An exposed β-sheet offers a binder a broad surface but little to enclose. On this site of a cupin type-2 domain-containing protein from Bradyrhizobium, aromatic and aliphatic side chains lie among charged residues and backbone polar groups, and a helical minibinder had to accommodate them all. All structures and binding outcomes described here were computed, and none was measured in a laboratory.

Target sequence: MKPGQPVKDASHLYEVERRAQHAARPGFRIMELQLSPTQKVPWHTHSNISDTFYVLEGEMRLFLQEPKEDLHLKPGDVYAVRPTRPHLVTNAGAKSLTFLILQGVGEYDYVPLASH

Starting binder, 74 residues: MTREEIFELFKKQLEEIAEEAGLDEEQKNALMFIVEKYRLKDLKKQIRSMLKIFKAFIPGYEGLDELEEYYENN

Folding the sequences together gives this model.
Amino acid sequence: MKPGQPVKDASHLYEVERRAQHAARPGFRIMELQLSPTQKVPWHTHSNISDTFYVLEGEMRLFLQEPKEDLHLKPGDVYAVRPTRPHLVTNAGAKSLTFLILQGVGEYDYVPLASH
Amino acid sequence: MTREEIFELFKKQLEEIAEEAGLDEEQKNALMFIVEKYRLKDLKKQIRSMLKIFKAFIPGYEGLDELEEYYENN
Repeated sequence: MKPGQPVKDASHLYEVERRAQHAARPGFRIMELQLSPTQKVPWHTHSNISDTFYVLEGEMRLFLQEPKEDLHLKPGDVYAVRPTRPHLVTNAGAKSLTFLILQGVGEYDYVPLASH
Repeated sequence: MTREEIFELFKKQLEEIAEEAGLDEEQKNALMFIVEKYRLKDLKKQIRSMLKIFKAFIPGYEGLDELEEYYENN
């Protein structure tokens, strides 16, 4: 996959049903997202921070590369994605997926990835 | 110990680790809020999940590895 331009704010790059911020300061961010069955956080990476997912409601299907993984996360499950590791967040179920993204420590960016 | 007593001990241990590892007050309070607000019925699962979260924020801190080992063996 080919990296696009890094951005500091990815909120305009994909649609969600609901977004809330629980904490934010340089190097430390906790976001809550809610995805419909068809919404996703597209393939991307972060240069410096870990992306830690904590599923609250619904079920997540998390696709990763380097190495390739295909994970199914249920309420209460946690998975931490190391810096630079490509990942795609999708909804595994028929109802809304609600989860936390805990991001840090380090400078936030969002690096979109595209096929080919 | 009862499940609630174990959970209260675990919260205290996490808070102490956050302070010792150098998280500031805002970071510590945000993490401890998540621990309290998003509790699970399965205590062992909750302990494992919260340890994974803390490890992401203070990677390589020896106190966390020791705590994880304690709860995995007991």

The binder met the sheet with its second and third helices and nearby loops. Each trial introduced mutations into the parent, the best binder so far, and was compared with it.

The first trial made Leu40→Glu in a binder loop, where leucine rested against target Gly76. When this mutation was introduced, predicted binding weakened. Glutamate only grazed target Tyr54 and Gly76, probably giving up nonpolar contact without finding a partner for its charge.

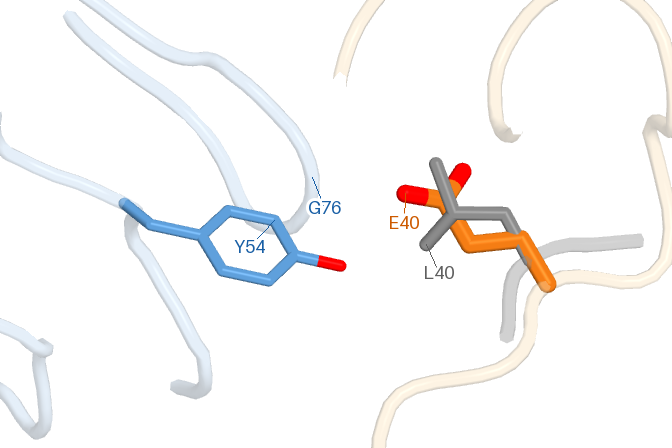
Leu40→Glu beside Tyr54 and Gly76, with the old side chain gray, the new one orange and target residues blue. These views use one predicted model apiece and draw its polar contacts as dashes; the text counts only contacts that most of the models share.

Lys45→Arg changed a helix 3 residue that hydrogen-bonded to the backbone of target Pro75, touched Gly76 and formed a salt bridge with Asp77. By the model's reckoning, the variant bound about as well as the parent. Arginine reproduced all three interactions, apparently adding nothing, and lysine stayed.

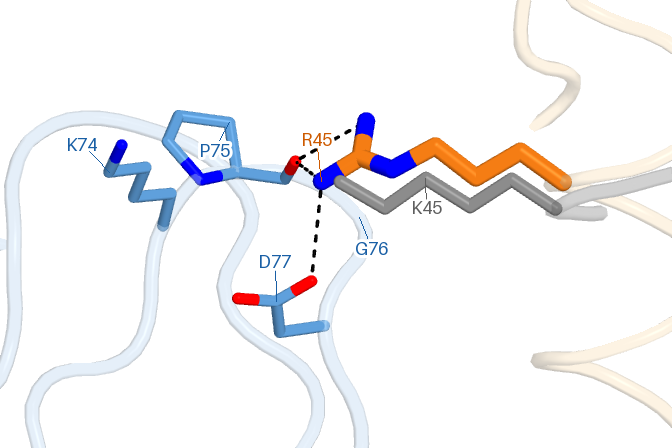
Lys45→Arg with target Lys74, Pro75, Gly76 and Asp77.

Ile34→His + Ser49→Asp altered both helices. Isoleucine had lain against target Ile30, Tyr54 and Leu100, while serine hydrogen-bonded to the backbone of Gly76. The pair was predicted to be highly detrimental, and no reliable bound arrangement emerged. Histidine may have fitted the nonpolar patch badly, or aspartate may have been repelled near target Asp77, but neither was tried alone.

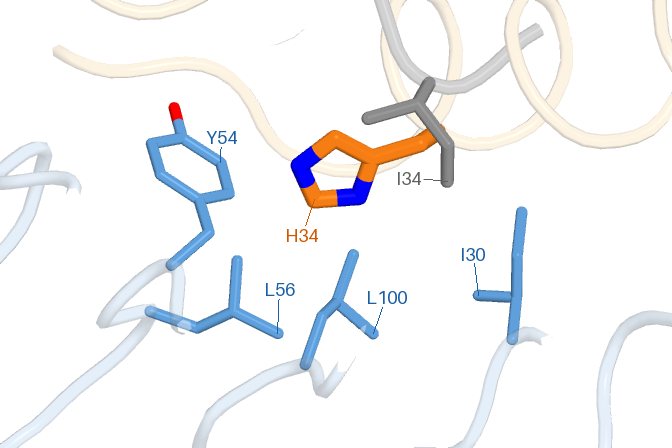
Ile34→His with target Ile30, Tyr54, Leu56 and Leu100.

Gln27→Ile replaced a helix 2 residue lying against target Phe28. With this mutation, computed affinity climbed sharply. Isoleucine kept that partner, and its hydrocarbon surface probably suited the ring better than an amide that is costly to strip of water. Binder Ile53 and Phe57 also reached target Leu102 and Val105, respectively, although some contact with Tyr54 was lost. This design became the parent.

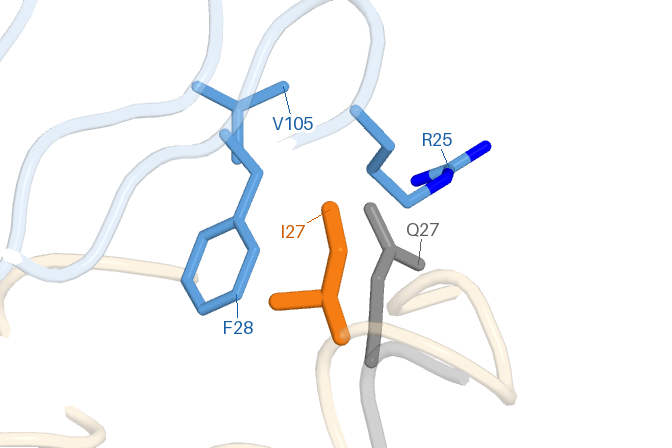
Gln27→Ile with target Arg25, Phe28 and Val105.

Tyr38→Leu came next, in helix 2, where tyrosine touched target Tyr54, Leu56 and Leu100 and made a backbone hydrogen bond with Tyr54. For this variant, predicted affinity declined steeply. Leucine retained the same partners, so local contacts did not explain the drop. The smaller side chain may have filled the space less well, and helix 3 lost some contacts, including one with target Leu102.

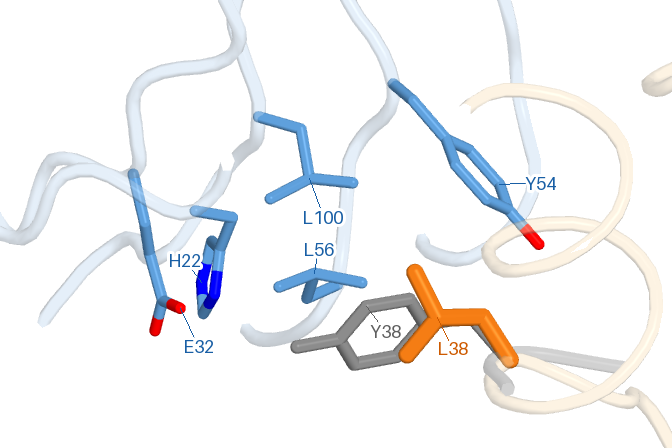
Tyr38→Leu with target His22, Glu32, Tyr54, Leu56 and Leu100.

Asp24→Gln changed the loop residue before helix 2, which formed a salt bridge with target Arg25. In the model, this form performed on a par with the parent. Glutamine made no lasting target contact, suggesting that the salt bridge was worth little here, as is common when water competes for both charges. Aspartate was retained.

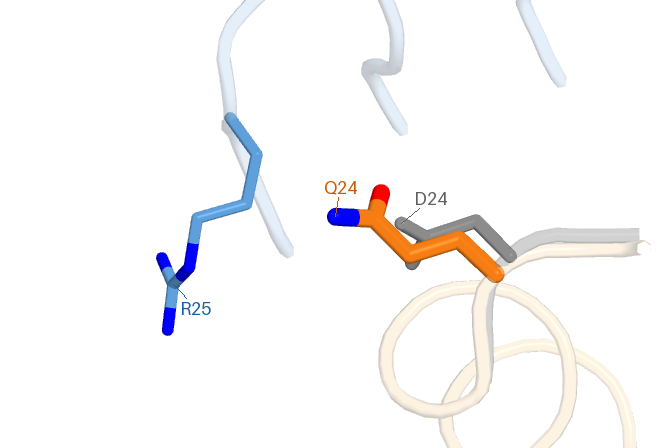
Asp24→Gln near target Arg25.

Glu26→Phe, near the start of helix 2, replaced another residue that leaned on target Arg25 and paired with its charge. When it was introduced, predicted binding improved. The ring spread across target Ala23, Ala24, Arg25 and Phe28, and this broader coverage probably outweighed the lost salt bridge. Phe26 joined Ile27 in the new parent.

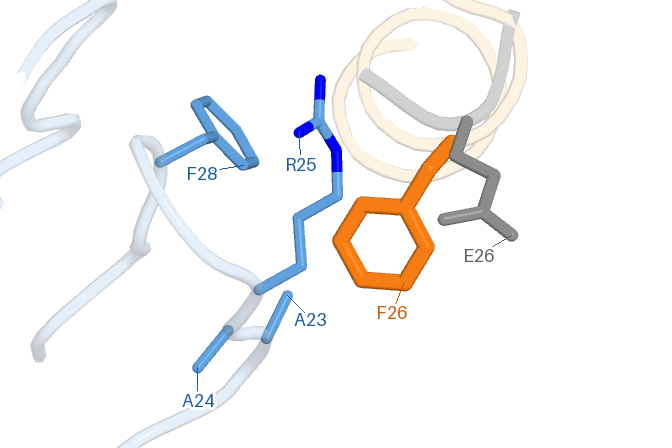
Glu26→Phe with target Ala23, Ala24, Arg25 and Phe28.

Ile34→Arg placed a charge where isoleucine touched target Ile30, Tyr54 and Leu100. The model judged the variant about as good a binder as the parent. Arginine kept Ile30 and Leu100 and exchanged Tyr54 for His22. Its aliphatic stem may have stood in for isoleucine while the charged tip remained near water. The mutation was not carried forward.

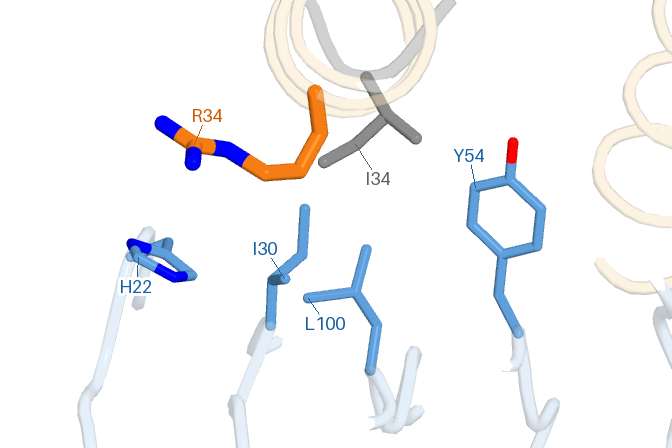
Ile34→Arg with target His22, Ile30, Tyr54 and Leu100.

Val35→Phe enlarged a helix 2 residue that had no persistent target contact. The mutation was predicted to be neutral. Phenylalanine also stayed clear of the target, but its neighbors adjusted: binder Leu31 reached target Leu102, and binder Lys37 and Tyr38 reached His22, while contacts with Tyr54 fell away. These changes seemed to cancel, and the parent stood.

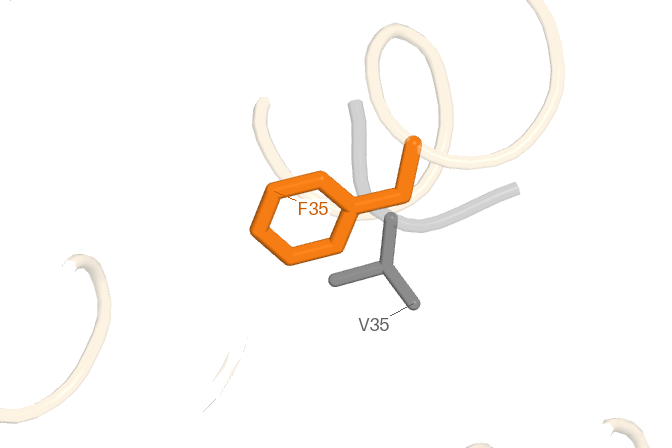
Val35→Phe, with no target residue close enough to be drawn.

Val35→Phe + Ser49→Ile combined that mutation with one in helix 3, where serine hydrogen-bonded to the backbone of target Gly76. With both in place, computed affinity rose. Ile49 settled against target Tyr54 and Gly76, while helix 2 again gained His22 and Leu102 and released Tyr54. Since Phe35 alone had been neutral, the gain probably came from isoleucine covering the tyrosine ring, though it may have needed Phe35 to do so. Both mutations entered the parent.

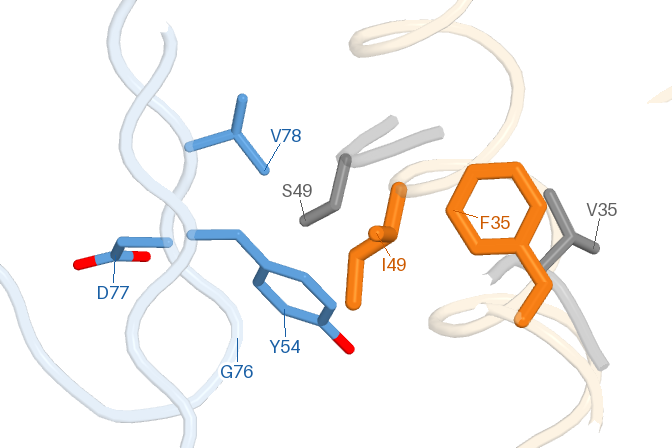
Ser49→Ile + Val35→Phe with target Tyr54, Gly76, Asp77 and Val78.

Ala30→Met lengthened a helix 2 residue that only brushed target Ala23, Phe28 and Ile30. Predicted affinity declined. Methionine made fuller contact with Ala23 and Phe28, but binder Phe26 lost its hold on target Ala23 and Ala24. The two side chains probably competed for the same surface.

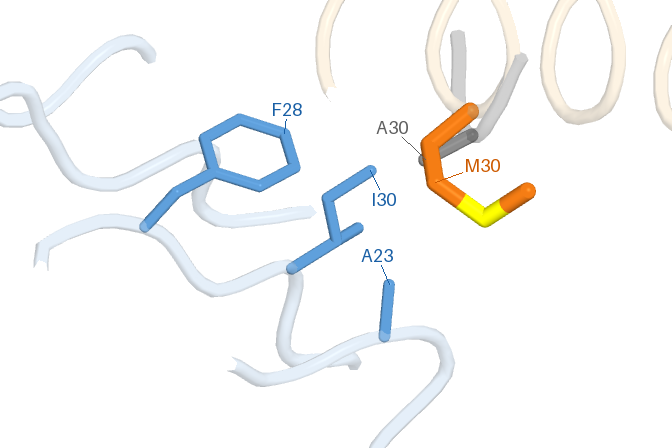
Ala30→Met with target Ala23, Phe28 and Ile30.

Phe26→Glu restored the starting residue in place of the ring covering target Ala23, Ala24, Arg25 and Phe28. This form was modelled to perform far worse than the parent. The salt bridge returned, but only Arg25 remained in contact, and binder Leu31 and Ile34 lost target Leu102 and Leu100, respectively. The ring apparently helped to seat the rest of helix 2.

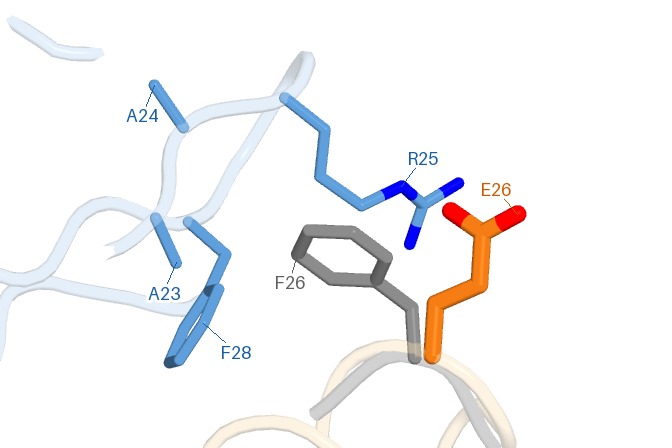
Phe26→Glu with target Ala23, Ala24, Arg25 and Phe28.

Phe26→Leu offered an aliphatic side chain to the same patch. When it was introduced, predicted binding weakened greatly. Leucine touched only target Arg25, and the same contacts with Leu100 and Leu102 disappeared. Hydrophobicity alone seemed insufficient without the reach and flat face of the ring.

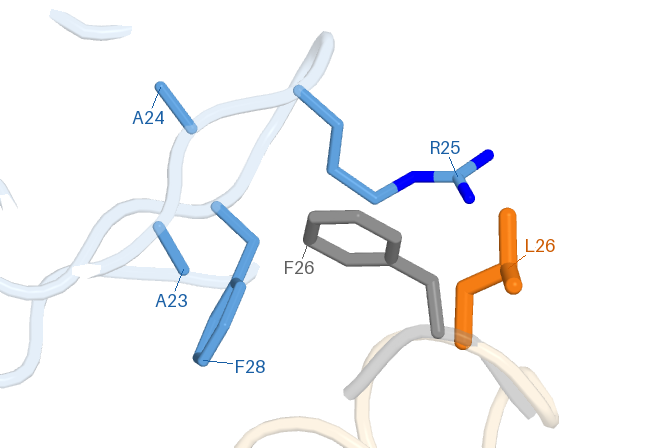
Phe26→Leu with target Ala23, Ala24, Arg25 and Phe28.

Phe26→Glu + Met50→Ile replaced that ring along with a helix 3 methionine that had no regular target contact in this parent. By the model's reckoning, the variant was a much weaker binder. Glutamate merely skimmed target Ala24 and Arg25, and Ile50 found no partner. Phe26→Glu had caused a large drop alone, so the effect of Ile50 remained unclear.

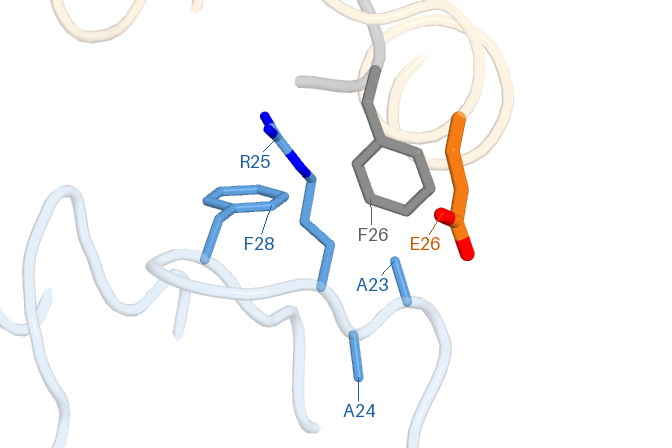
Phe26→Glu, from the double mutant, with target Ala23, Ala24, Arg25 and Phe28.

Ile34→Leu + Lys45→Arg made two conservative exchanges. Isoleucine now touched target His22 and Leu100, and lysine hydrogen-bonded to the backbone of Pro75. The pair was predicted to be detrimental. Arg45 kept the hydrogen bond, while Leu34 left His22 for target Ile30, Leu100 and Leu102, the last of which binder Leu31 no longer reached. Leucine's different branching was the likelier cause, although Lys45→Arg had been shown neutral only in an earlier parent.

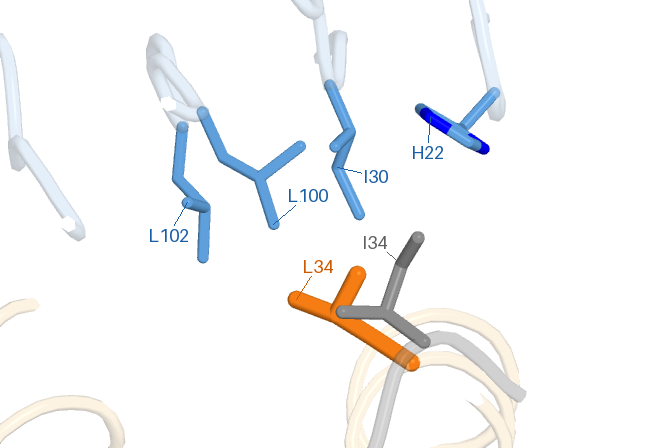
Ile34→Leu with target His22, Ile30, Leu100 and Leu102.

Lys52→Arg changed a helix 3 residue that lay against target Val78 and hydrogen-bonded to its backbone. Computed affinity was preserved. Arginine kept the packing without the hydrogen bond, suggesting that this bond contributed little. The parent kept lysine.

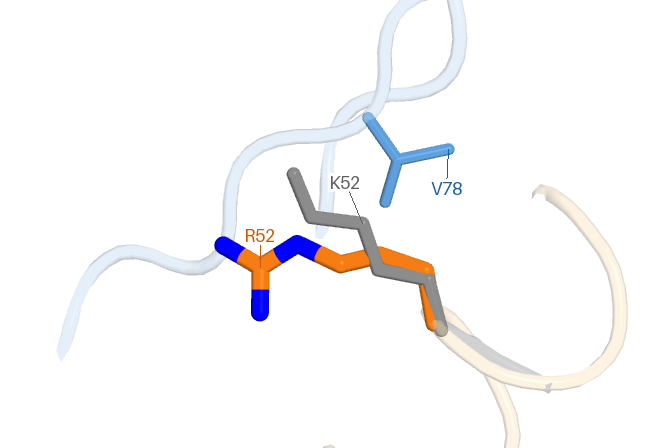
Lys52→Arg with target Val78.

Ile49→Met put a flexible chain where isoleucine covered target Tyr54 and Gly76. For this variant, predicted affinity fell. Methionine held Tyr54 but traded Gly76 for Val78. Binder Tyr38 regained Tyr54, whereas binder Ile53 lost it and Lys37 lost target His22. The compact, branched isoleucine probably fitted better between the helix and the sheet.

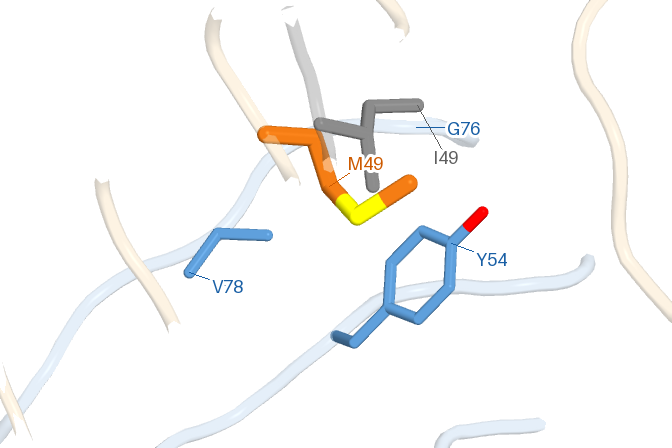
Ile49→Met with target Tyr54, Gly76 and Val78.

Asp24→Val returned to the loop residue paired with target Arg25. In the model, this form performed far worse than the parent. Valine made no sustained target contact, the binder shifted, and contacts with target His22 and Leu102 were lost. Glutamine had given up the same salt bridge harmlessly in an earlier parent, so a branched, nonpolar residue may instead have disturbed the turn into helix 2.

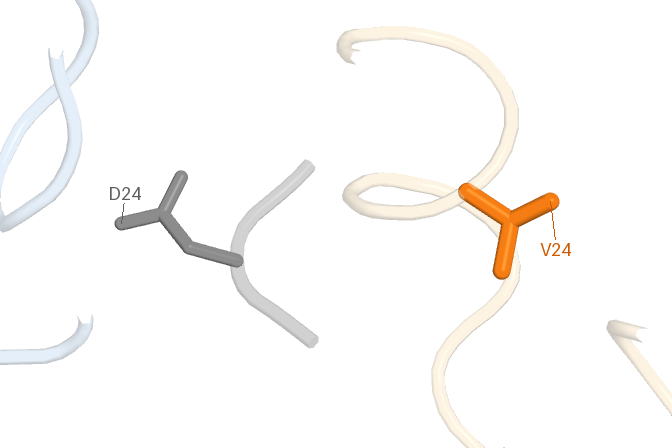
Asp24→Val, with the parent overlaid on the new pose and no target residue close enough to be drawn.

Phe26→Thr + Lys52→Arg replaced the ring spanning target Ala23, Ala24, Arg25 and Phe28 and the lysine on target Val78. When both were introduced, predicted binding weakened severely. Threonine scarcely reached Ala23, while arginine still lay against Val78. Lys52→Arg alone had been neutral in this parent, which pointed to the missing ring.

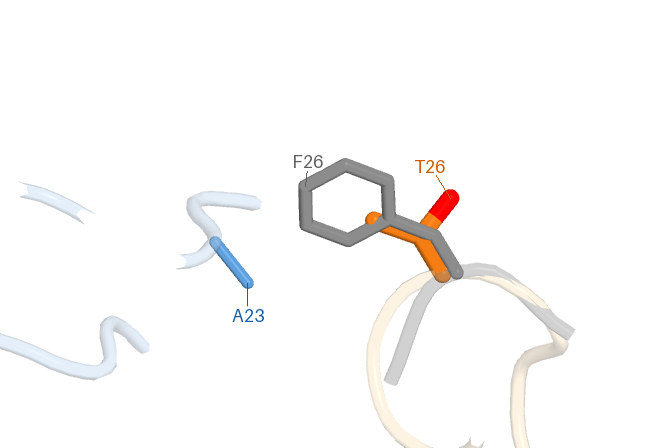
Phe26→Thr near target Ala23, with the parent overlaid on the new pose.

The best design overall carried Glu26→Phe + Gln27→Ile + Val35→Phe + Ser49→Ile. It was predicted to bind far better than the starting binder, with a confidently modelled interface.

Final sequence: MTREEIFELFKKQLEEIAEEAGLDEFIKNALMFIFEKYRLKDLKKQIRIMLKIFKAFIPGYEGLDELEEYYENN

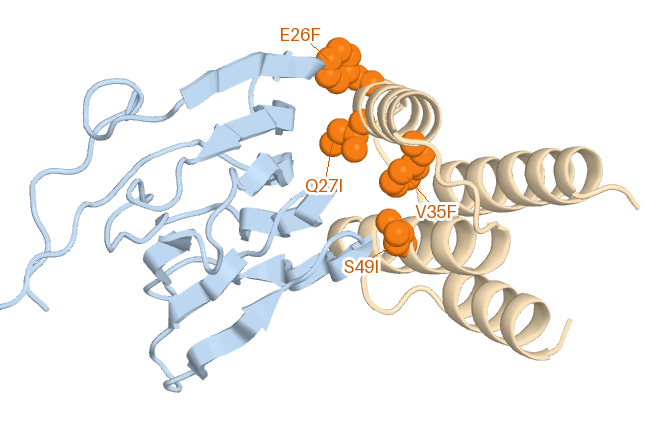
The final complex, with the target pale blue, the binder pale orange and side chains that differ from the start as orange spheres.

For this target, the predictions favored well-fitted nonpolar coverage of the sheet. Binder position 26 preferred an aromatic ring across target Ala23, Ala24, Arg25 and Phe28, with isoleucine at 27 against Phe28 and a small residue at 30 to leave room. Position 49 favored isoleucine over target Tyr54 and Gly76, in a design that also carried Phe35. Position 38 preferred tyrosine to leucine, and in the final model it touched target His22, Leu56 and Leu100 and hydrogen-bonded to Glu32. Binder Leu31, Ile53 and Phe57 completed the nonpolar face but were never varied.

Position 34 accepted isoleucine or arginine, positions 45 and 52 lysine or arginine, and position 24 aspartate or glutamine. The predictions argued against valine at 24, glutamate at 40 and methionine at 30 or 49, and counselled caution with the paired mutations that included histidine or leucine at 34. Most consistently, they disfavored giving up the ring at 26, whether for a smaller side chain or for a salt bridge.